Student: A proline sits in one of the target's strands, with the binder's aromatic rings gathered around it. What are these two proteins?

Tutor: The target is a bacterial GIY-YIG domain-containing protein, possibly just one domain of it, and the binder is a nanobody. The structures are modelled, so every effect on binding is a prediction, not a measurement.

Student: The target reads: MARGGYTYIMTNKAHGVLYIGVTANLAARVLQHRNGTGSTFCKRYGLTCLVLVEPHDDMTLAIARKKALKVWKREWKIRLIEGSNPDWRDLSDLIA

The starting nanobody, numbered sequentially along its chain, reads: EVQLVESGGGLVQAGGSLRLSCVASGIDISKTYMAWYRQPPGNERDWVATIRKSTTSYADSVKGRFTVSRDNAKNTLYLQMNSLEPEDTATYYCWDLAHLIWGQGTLVTVSS

A model of the two together, with the target as the first chain:
Amino acid sequence: MARGGYTYIMTNKAHGVLYIGVTANLAARVLQHRNGTGSTFCKRYGLTCLVLVEPHDDMTLAIARKKALKVWKREWKIRLIEGSNPDWRDLSDLIA
Amino acid sequence: EVQLVESGGGLVQAGGSLRLSCVASGIDISKTYMAWYRQPPGNERDWVATIRKSTTSYADSVKGRFTVSRDNAKNTLYLQMNSLEPEDTATYYCWDLAHLIWGQGTLVTVSS
Repeated sequence: MARGGYTYIMTNKAHGVLYIGVTANLAARVLQHRNGTGSTFCKRYGLTCLVLVEPHDDMTLAIARKKALKVWKREWKIRLIEGSNPDWRDLSDLIA
Repeated sequence: EVQLVESGGGLVQAGGSLRLSCVASGIDISKTYMAWYRQPPGNERDWVATIRKSTTSYADSVKGRFTVSRDNAKNTLYLQMNSLEPEDTATYYCWDLAHLIWGQGTLVTVSS
């Protein structure tokens, strides 16, 4: 894939505070969040755990998905995370 | 270099079964987060199933019909698809989270 995008969710713990982001460079963006330079919100709440990654064919699709997710109820977002990551594992440990 | 190669797609009648394979090189799949996605004609890729260690997860549309598994000795990821329906027609891709890469895809066509 020459170009793509990712919609992702950061948290501080299972069932914790949720941040929804988009990026073309997931590894770099997650590192920014873990170092406190990714967003003021993630820094304020210590959101360093990557719990959902959704790859998309391009950034336009990733952005549209983020916008949709931001208006979802909290319990719907939790169900989405638990669908693919029932243990709320920190997926950033798996990114090379 | 990490590479993923899918195979096993083909034409099958509704109600039938297929097993897809994804052979990996350059990574040890026993330690990674891998997934199957599918792309129906004219649509974006949809998540199908995920495996990490012994934990597996499935999209609601395939639960009970599809099973993801792996053979660590062959470094190969599998998707067993049973009770196939025309709506399962898609190009199926494996995906490696660690390196953010896809295979080339394998086409599954389910005829009525």

Take T55D. The binder's Thr55, in CDR2, only grazes the target's Pro86 and Asp87. Does the swap make binding less effective?

Tutor: Yes, far less, by prediction. The model finds no dependable arrangement for the complex. Placing a negative charge beside the target's Asp87 probably causes repulsion. The starting design remains our template, the best so far, on which each swap is made.

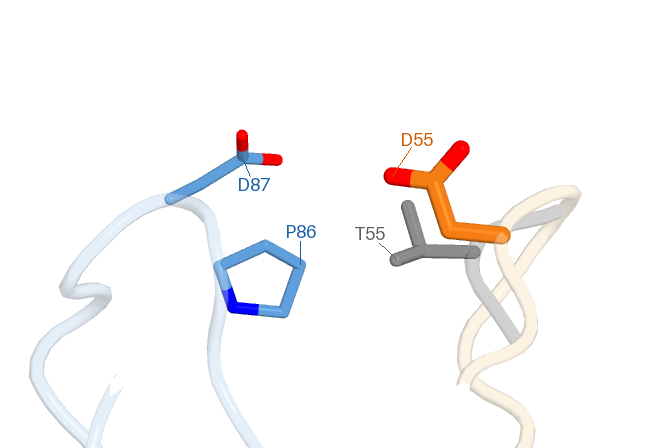
T55D beside the target's Pro86 and Asp87, with the old side chain gray, the new one orange and target residues blue. Here and below, any dashes link polar atoms that lie close in one sampled model; the text counts only contacts that most of the models share.

Student: The binder's Leu97, in CDR3, nestles among the target's Val53, Leu91, Leu94 and Ile95. Say whether L97W raises binding.

Tutor: It doesn't; predicted binding falls sharply, and the binder's placement becomes uncertain. Tryptophan is hydrophobic too, but its rigid double ring may not fit this patch.

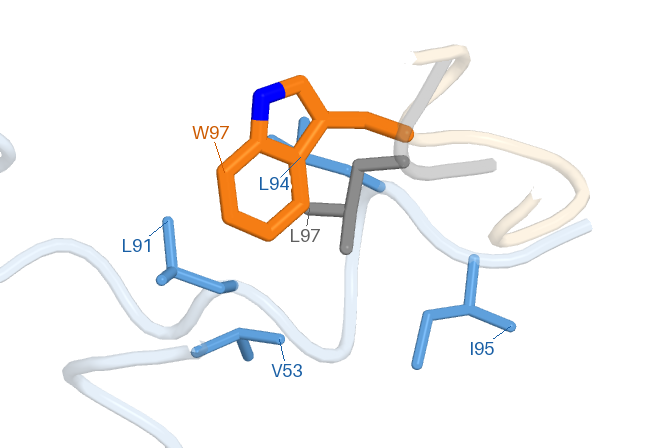
L97W with the target's Val53, Leu91, Leu94 and Ile95.

Student: The binder's Arg52, in CDR2, touches the target's Leu94 and lies near its Arg89, another positive charge. What's the verdict on R52G?

Tutor: Unfavourable, with weaker predicted binding. Glycine makes no lasting contact, and the binder's Leu97 loses the target's Ile95. Any relief from repulsion seems outweighed by losing the side chain altogether.

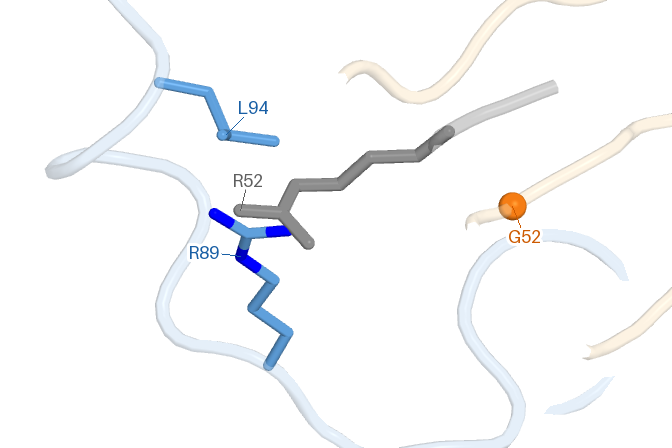
R52G with the target's Arg89 and Leu94.

Student: The binder's Trp95, in CDR3, lies against the target's Val53 and Pro55. Is W95F expected to keep, gain or lose binding?

Tutor: Likely to lose a great deal, with no reliable docking. Aromatic faces stack well on proline, but phenylalanine's smaller ring may cover too little of this strand.

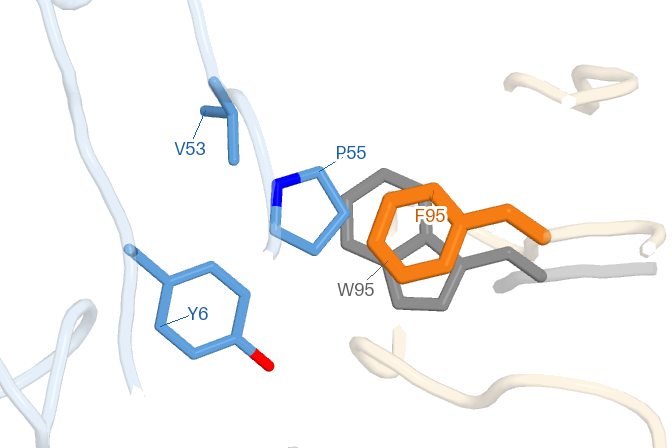
W95F with the target's Tyr6, Val53 and Pro55.

Student: The binder's Ser57, in CDR2, touches the target's Ser84. Is the S57L variant going to bind worse?

Tutor: Yes, worse in the model. Leucine keeps that contact and reaches the target's Pro86, but the binder's Glu44 loses its hydrogen bond to the target's His56. The added bulk may shift the whole binder.

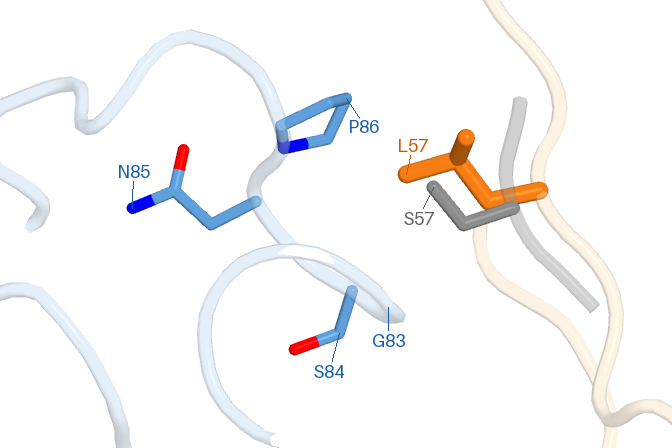
S57L with the target's Gly83, Ser84, Asn85 and Pro86.

Student: The binder's Ala98, in CDR3, forms a backbone hydrogen bond with the target's terminal Ala96. Does A98S make the binder less effective?

Tutor: Yes, it is predicted to be less effective. Serine keeps that bond and adds one to the backbone of the target's Leu94, so the contacts don't explain the loss. Perhaps the new bond fails to repay stripping water from the hydroxyl.

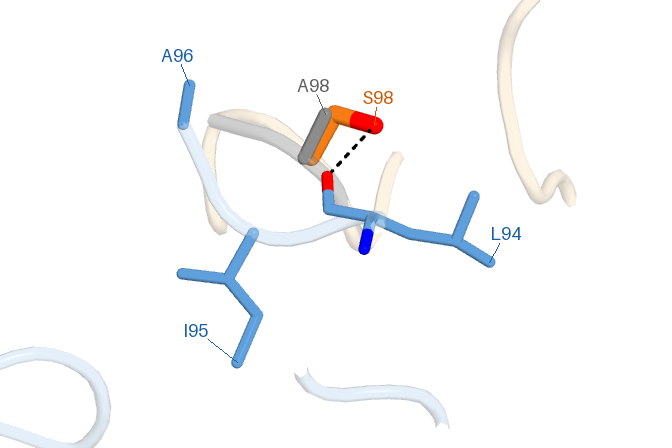
A98S with the target's Leu94, Ile95 and Ala96.

Student: The binder's His99, next along CDR3, rests on the target's Ala96. Say whether H99R raises binding.

Tutor: It doesn't; it lowers predicted binding greatly, leaving no trustworthy model of the complex. A flexible, charged chain may be a poor substitute for a flat ring against alanine.

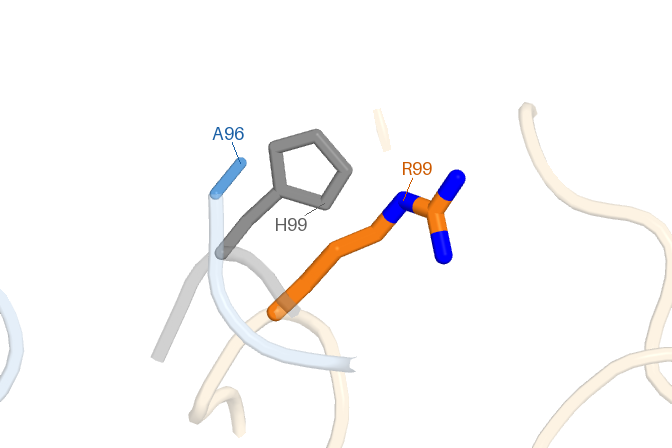
H99R with the target's Ala96.

Student: What's the verdict on W95A, at the binder's tryptophan covering the target's Val53 and Pro55?

Tutor: Very unfavourable by prediction, and the binder finds no settled position. A methyl group would leave that surface largely bare. Like phenylalanine, alanine suggests that the full tryptophan ring matters.

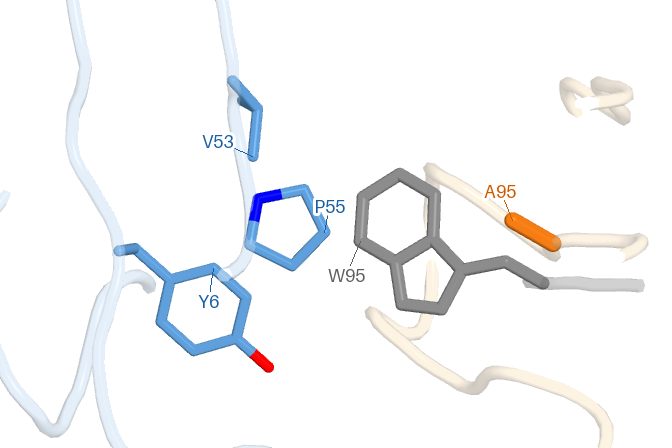
W95A with the target's Tyr6, Val53 and Pro55.

Student: S57H replaces the binder's serine beside the target's Ser84. Should it keep, gain or lose binding?

Tutor: Likely to lose it. Histidine also reaches the target's Pro86, and the binder's Gln39 gains a hydrogen bond to the target's Asp57. But the binder's Leu97 leaves the target's Val53. As with leucine, a larger residue here seems to disturb distant contacts.

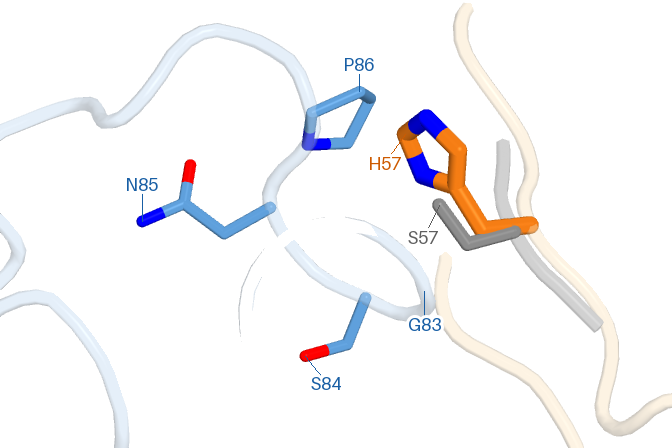
S57H with the target's Gly83, Ser84, Asn85 and Pro86.

Student: L97I keeps the size of the binder's leucine among the target's Val53, Leu91, Leu94 and Ile95. Will it bind worse?

Tutor: Yes, much worse, the model says, and no convincing complex emerges. Isoleucine branches closer to the backbone. Together with tryptophan, this suggests the patch needs leucine's shape as well as its hydrophobicity.

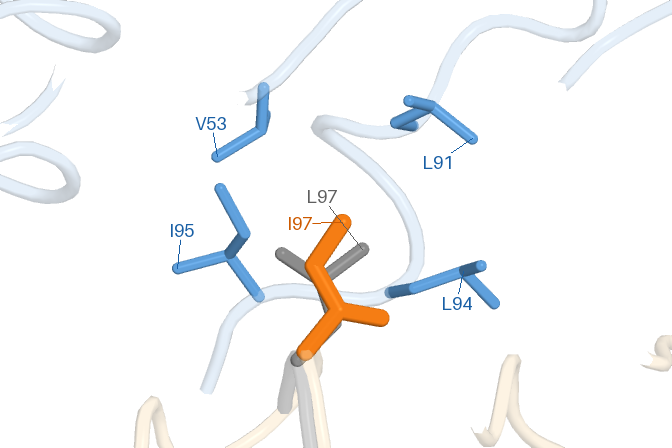
L97I with the target's Val53, Leu91, Leu94 and Ile95.

Student: The binder's Leu100, in CDR3, contacts the target's Tyr6 and Leu26. Does L100I make binding less effective?

Tutor: Yes, the predicted drop is large, and the docking is unreliable. Branching beside the backbone may keep the side chain from settling against both target residues.

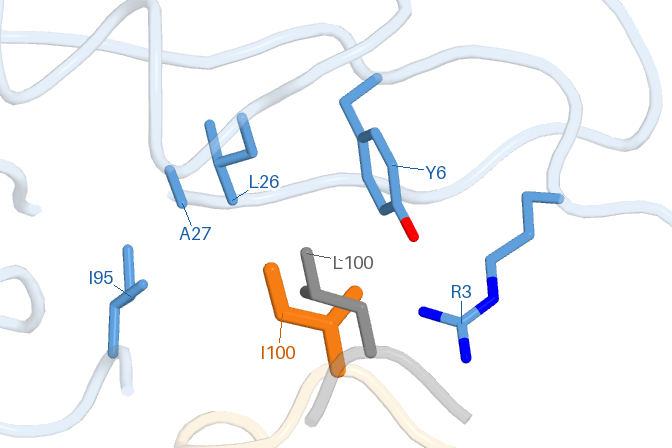
L100I with the target's Arg3, Tyr6, Leu26, Ala27 and Ile95.

Student: Say whether H99Y, at the binder's histidine resting on the target's Ala96, raises binding.

Tutor: It does, by prediction. Tyrosine keeps that contact, and the binder's Arg52 gains a salt bridge to the target's Asp87, although its Leu97 loses the target's Leu91. A broader, uncharged ring may cover the chain's end better than histidine or arginine. This design becomes the template.

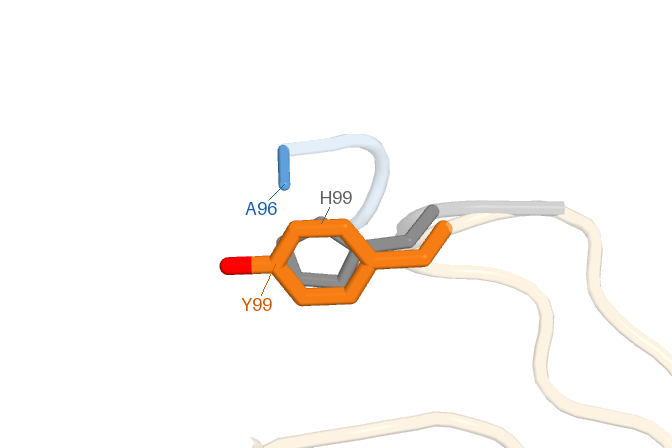
H99Y with the target's Ala96.

Student: The binder's Tyr33, in CDR1, leans on the target's Leu91 and Leu94. What's the verdict on Y33L?

Tutor: Neutral. Predicted binding is about unchanged. Leucine only brushes those residues, so the ring's contacts seem dispensable here. The template keeps Tyr33.

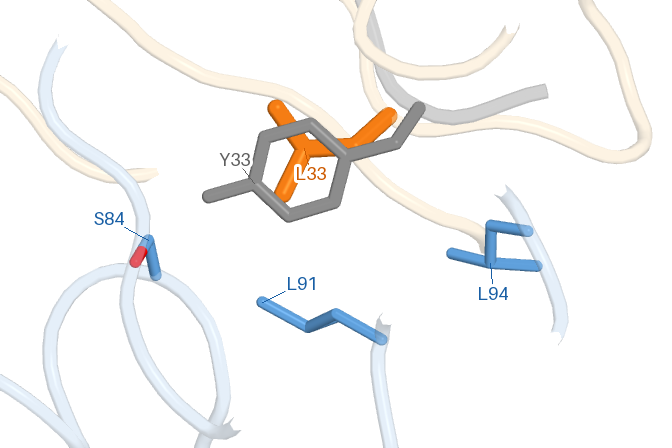
Y33L with the target's Ser84, Leu91 and Leu94.

Student: L100V shortens the binder's leucine against the target's Tyr6 and Leu26. Is it expected to keep, gain or lose binding?

Tutor: Likely to lose it. Valine still touches the target's Tyr6 but no longer its Leu26. Both valine and isoleucine branch early, so leucine's forked tip probably spans this surface better.

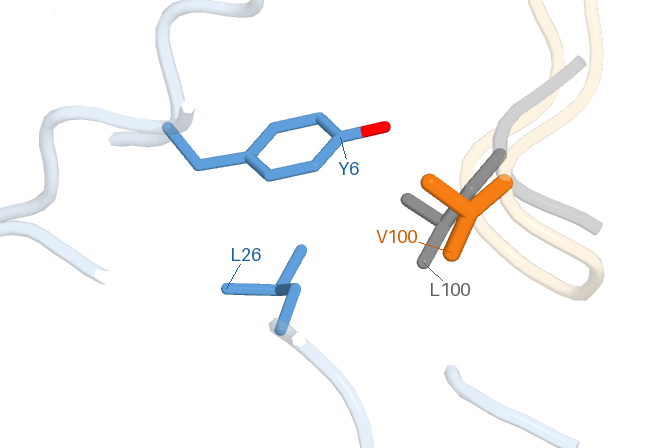
L100V with the target's Tyr6 and Leu26.

Student: The binder's Arg52 now pairs with the target's Asp87 and touches its Leu94 and similarly charged Arg89. Will R52K bind worse?

Tutor: Yes, worse in the prediction. Lysine gives up those contacts, salt bridge included, and touches the target's Asn85 instead. It may keep the cost of a positive charge in this region without arginine's compensating interactions.

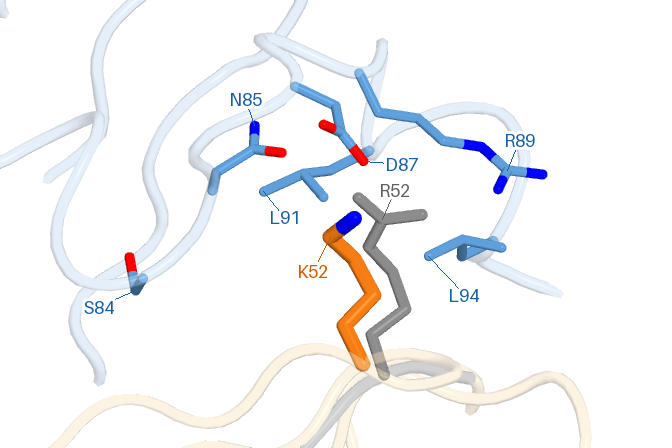
R52K with the target's Ser84, Asn85, Asp87, Arg89, Leu91 and Leu94.

Student: R52V replaces that same binder arginine, among the target's Asp87, Arg89 and Leu94. Does it make binding less effective?

Tutor: No, more effective, as modelled. Valine sits against the target's Arg89, as does the binder's Lys53. The binder's Thr55 gains a hydrogen bond to the target's Asp87, and its Leu97 trades the target's Leu94 for Leu91. Valine plausibly works by shedding the charge, unlike lysine, while offering a side chain, unlike glycine. The template now carries H99Y/R52V.

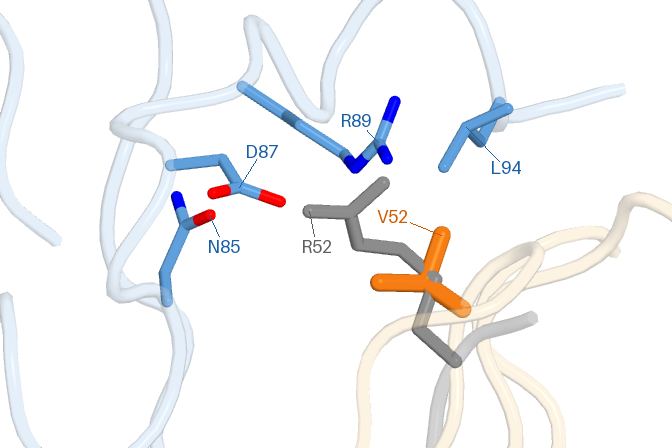
R52V with the target's Asn85, Asp87, Arg89 and Leu94.

Student: In this template, the binder's Ser57 touches the target's Ser84 and hydrogen-bonds to the backbone of its Gly83. Say whether S57D raises binding.

Tutor: It doesn't; predicted binding drops. Aspartate touches both residues but loses the hydrogen bond. The binder's Val52 also leaves the target's Arg89, and its Thr55 loses the bond to the target's Asp87. Every replacement tried here is larger than serine, so space may be the limit.

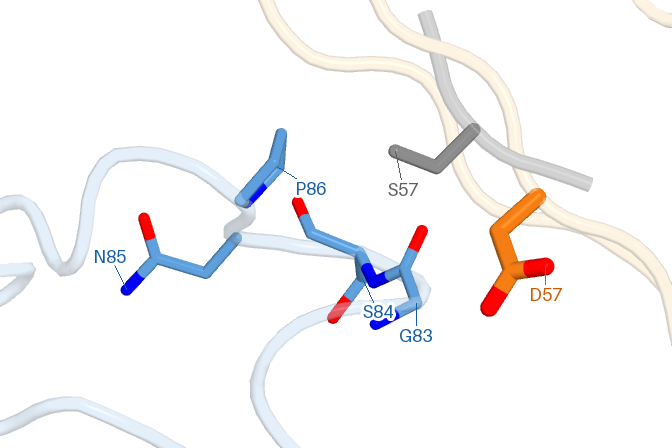
S57D with the target's Gly83, Ser84, Asn85 and Pro86.

Student: With Val52 in place, the binder's Tyr33 contacts only the target's Leu91. What's the verdict on Y33L in this setting?

Tutor: Favourable: predicted binding improves. Leucine again only skims the target's Leu91 and Leu94, but the binder's Leu97 regains that Leu94, while its Ser57 loses the bond to the target's Gly83. The smaller side chain may let CDR3 settle more fully. Since this swap is neutral alongside Arg52, its benefit appears to depend on Val52. It joins the template.

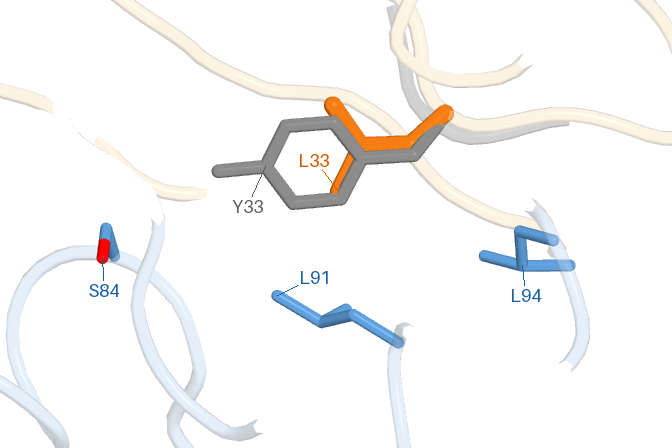
Y33L in the Val52 template, with the target's Ser84, Leu91 and Leu94.

Student: Which design is best overall?

Tutor: Y33L/R52V/H99Y, which has a confidently modelled interface and is predicted to bind far better than the start. Its sequence is: EVQLVESGGGLVQAGGSLRLSCVASGIDISKTLMAWYRQPPGNERDWVATIVKSTTSYADSVKGRFTVSRDNAKNTLYLQMNSLEPEDTATYYCWDLAYLIWGQGTLVTVSS

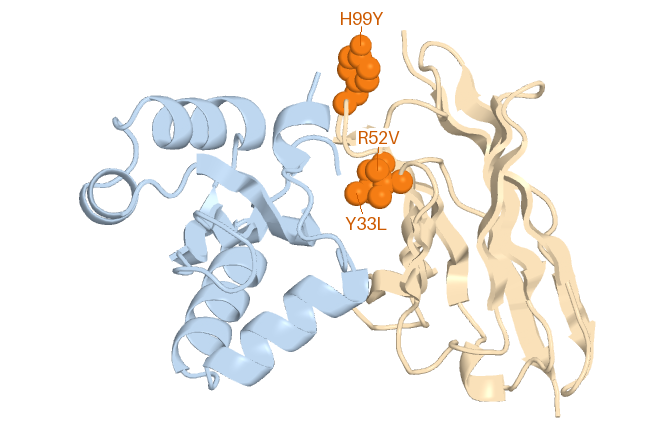
The final complex, with the target pale blue, the binder pale orange and the side chains that differ from the start as orange spheres.

Student: What does this target want from a binder?

Tutor: The predictions favour a closely fitted hydrophobic CDR3. The binder's Trp95 covers the target's Val53 and Pro55, with framework Tyr37 and Trp102 also meeting that proline. The binder's Leu97 fits among the target's Val53, Leu91, Leu94 and Ile95, and its Leu100 spans the target's Tyr6 and Leu26. At the target's Ala96, they favour the binder's Ala98, bonded through its backbone, and a tyrosine at 99.

Around the target's stretch from Gly83 to Arg89, they favour compact, uncharged residues at binder positions 52, 55 and 57: valine, threonine and serine. With that valine present, leucine is preferred at binder position 33.

In the binder, the predictions argue against shrinking Trp95, reshaping Leu97 or Leu100, and enlarging Ser57. They also disfavour aspartate at 55, glycine or lysine at 52, serine at 98 and arginine at 99.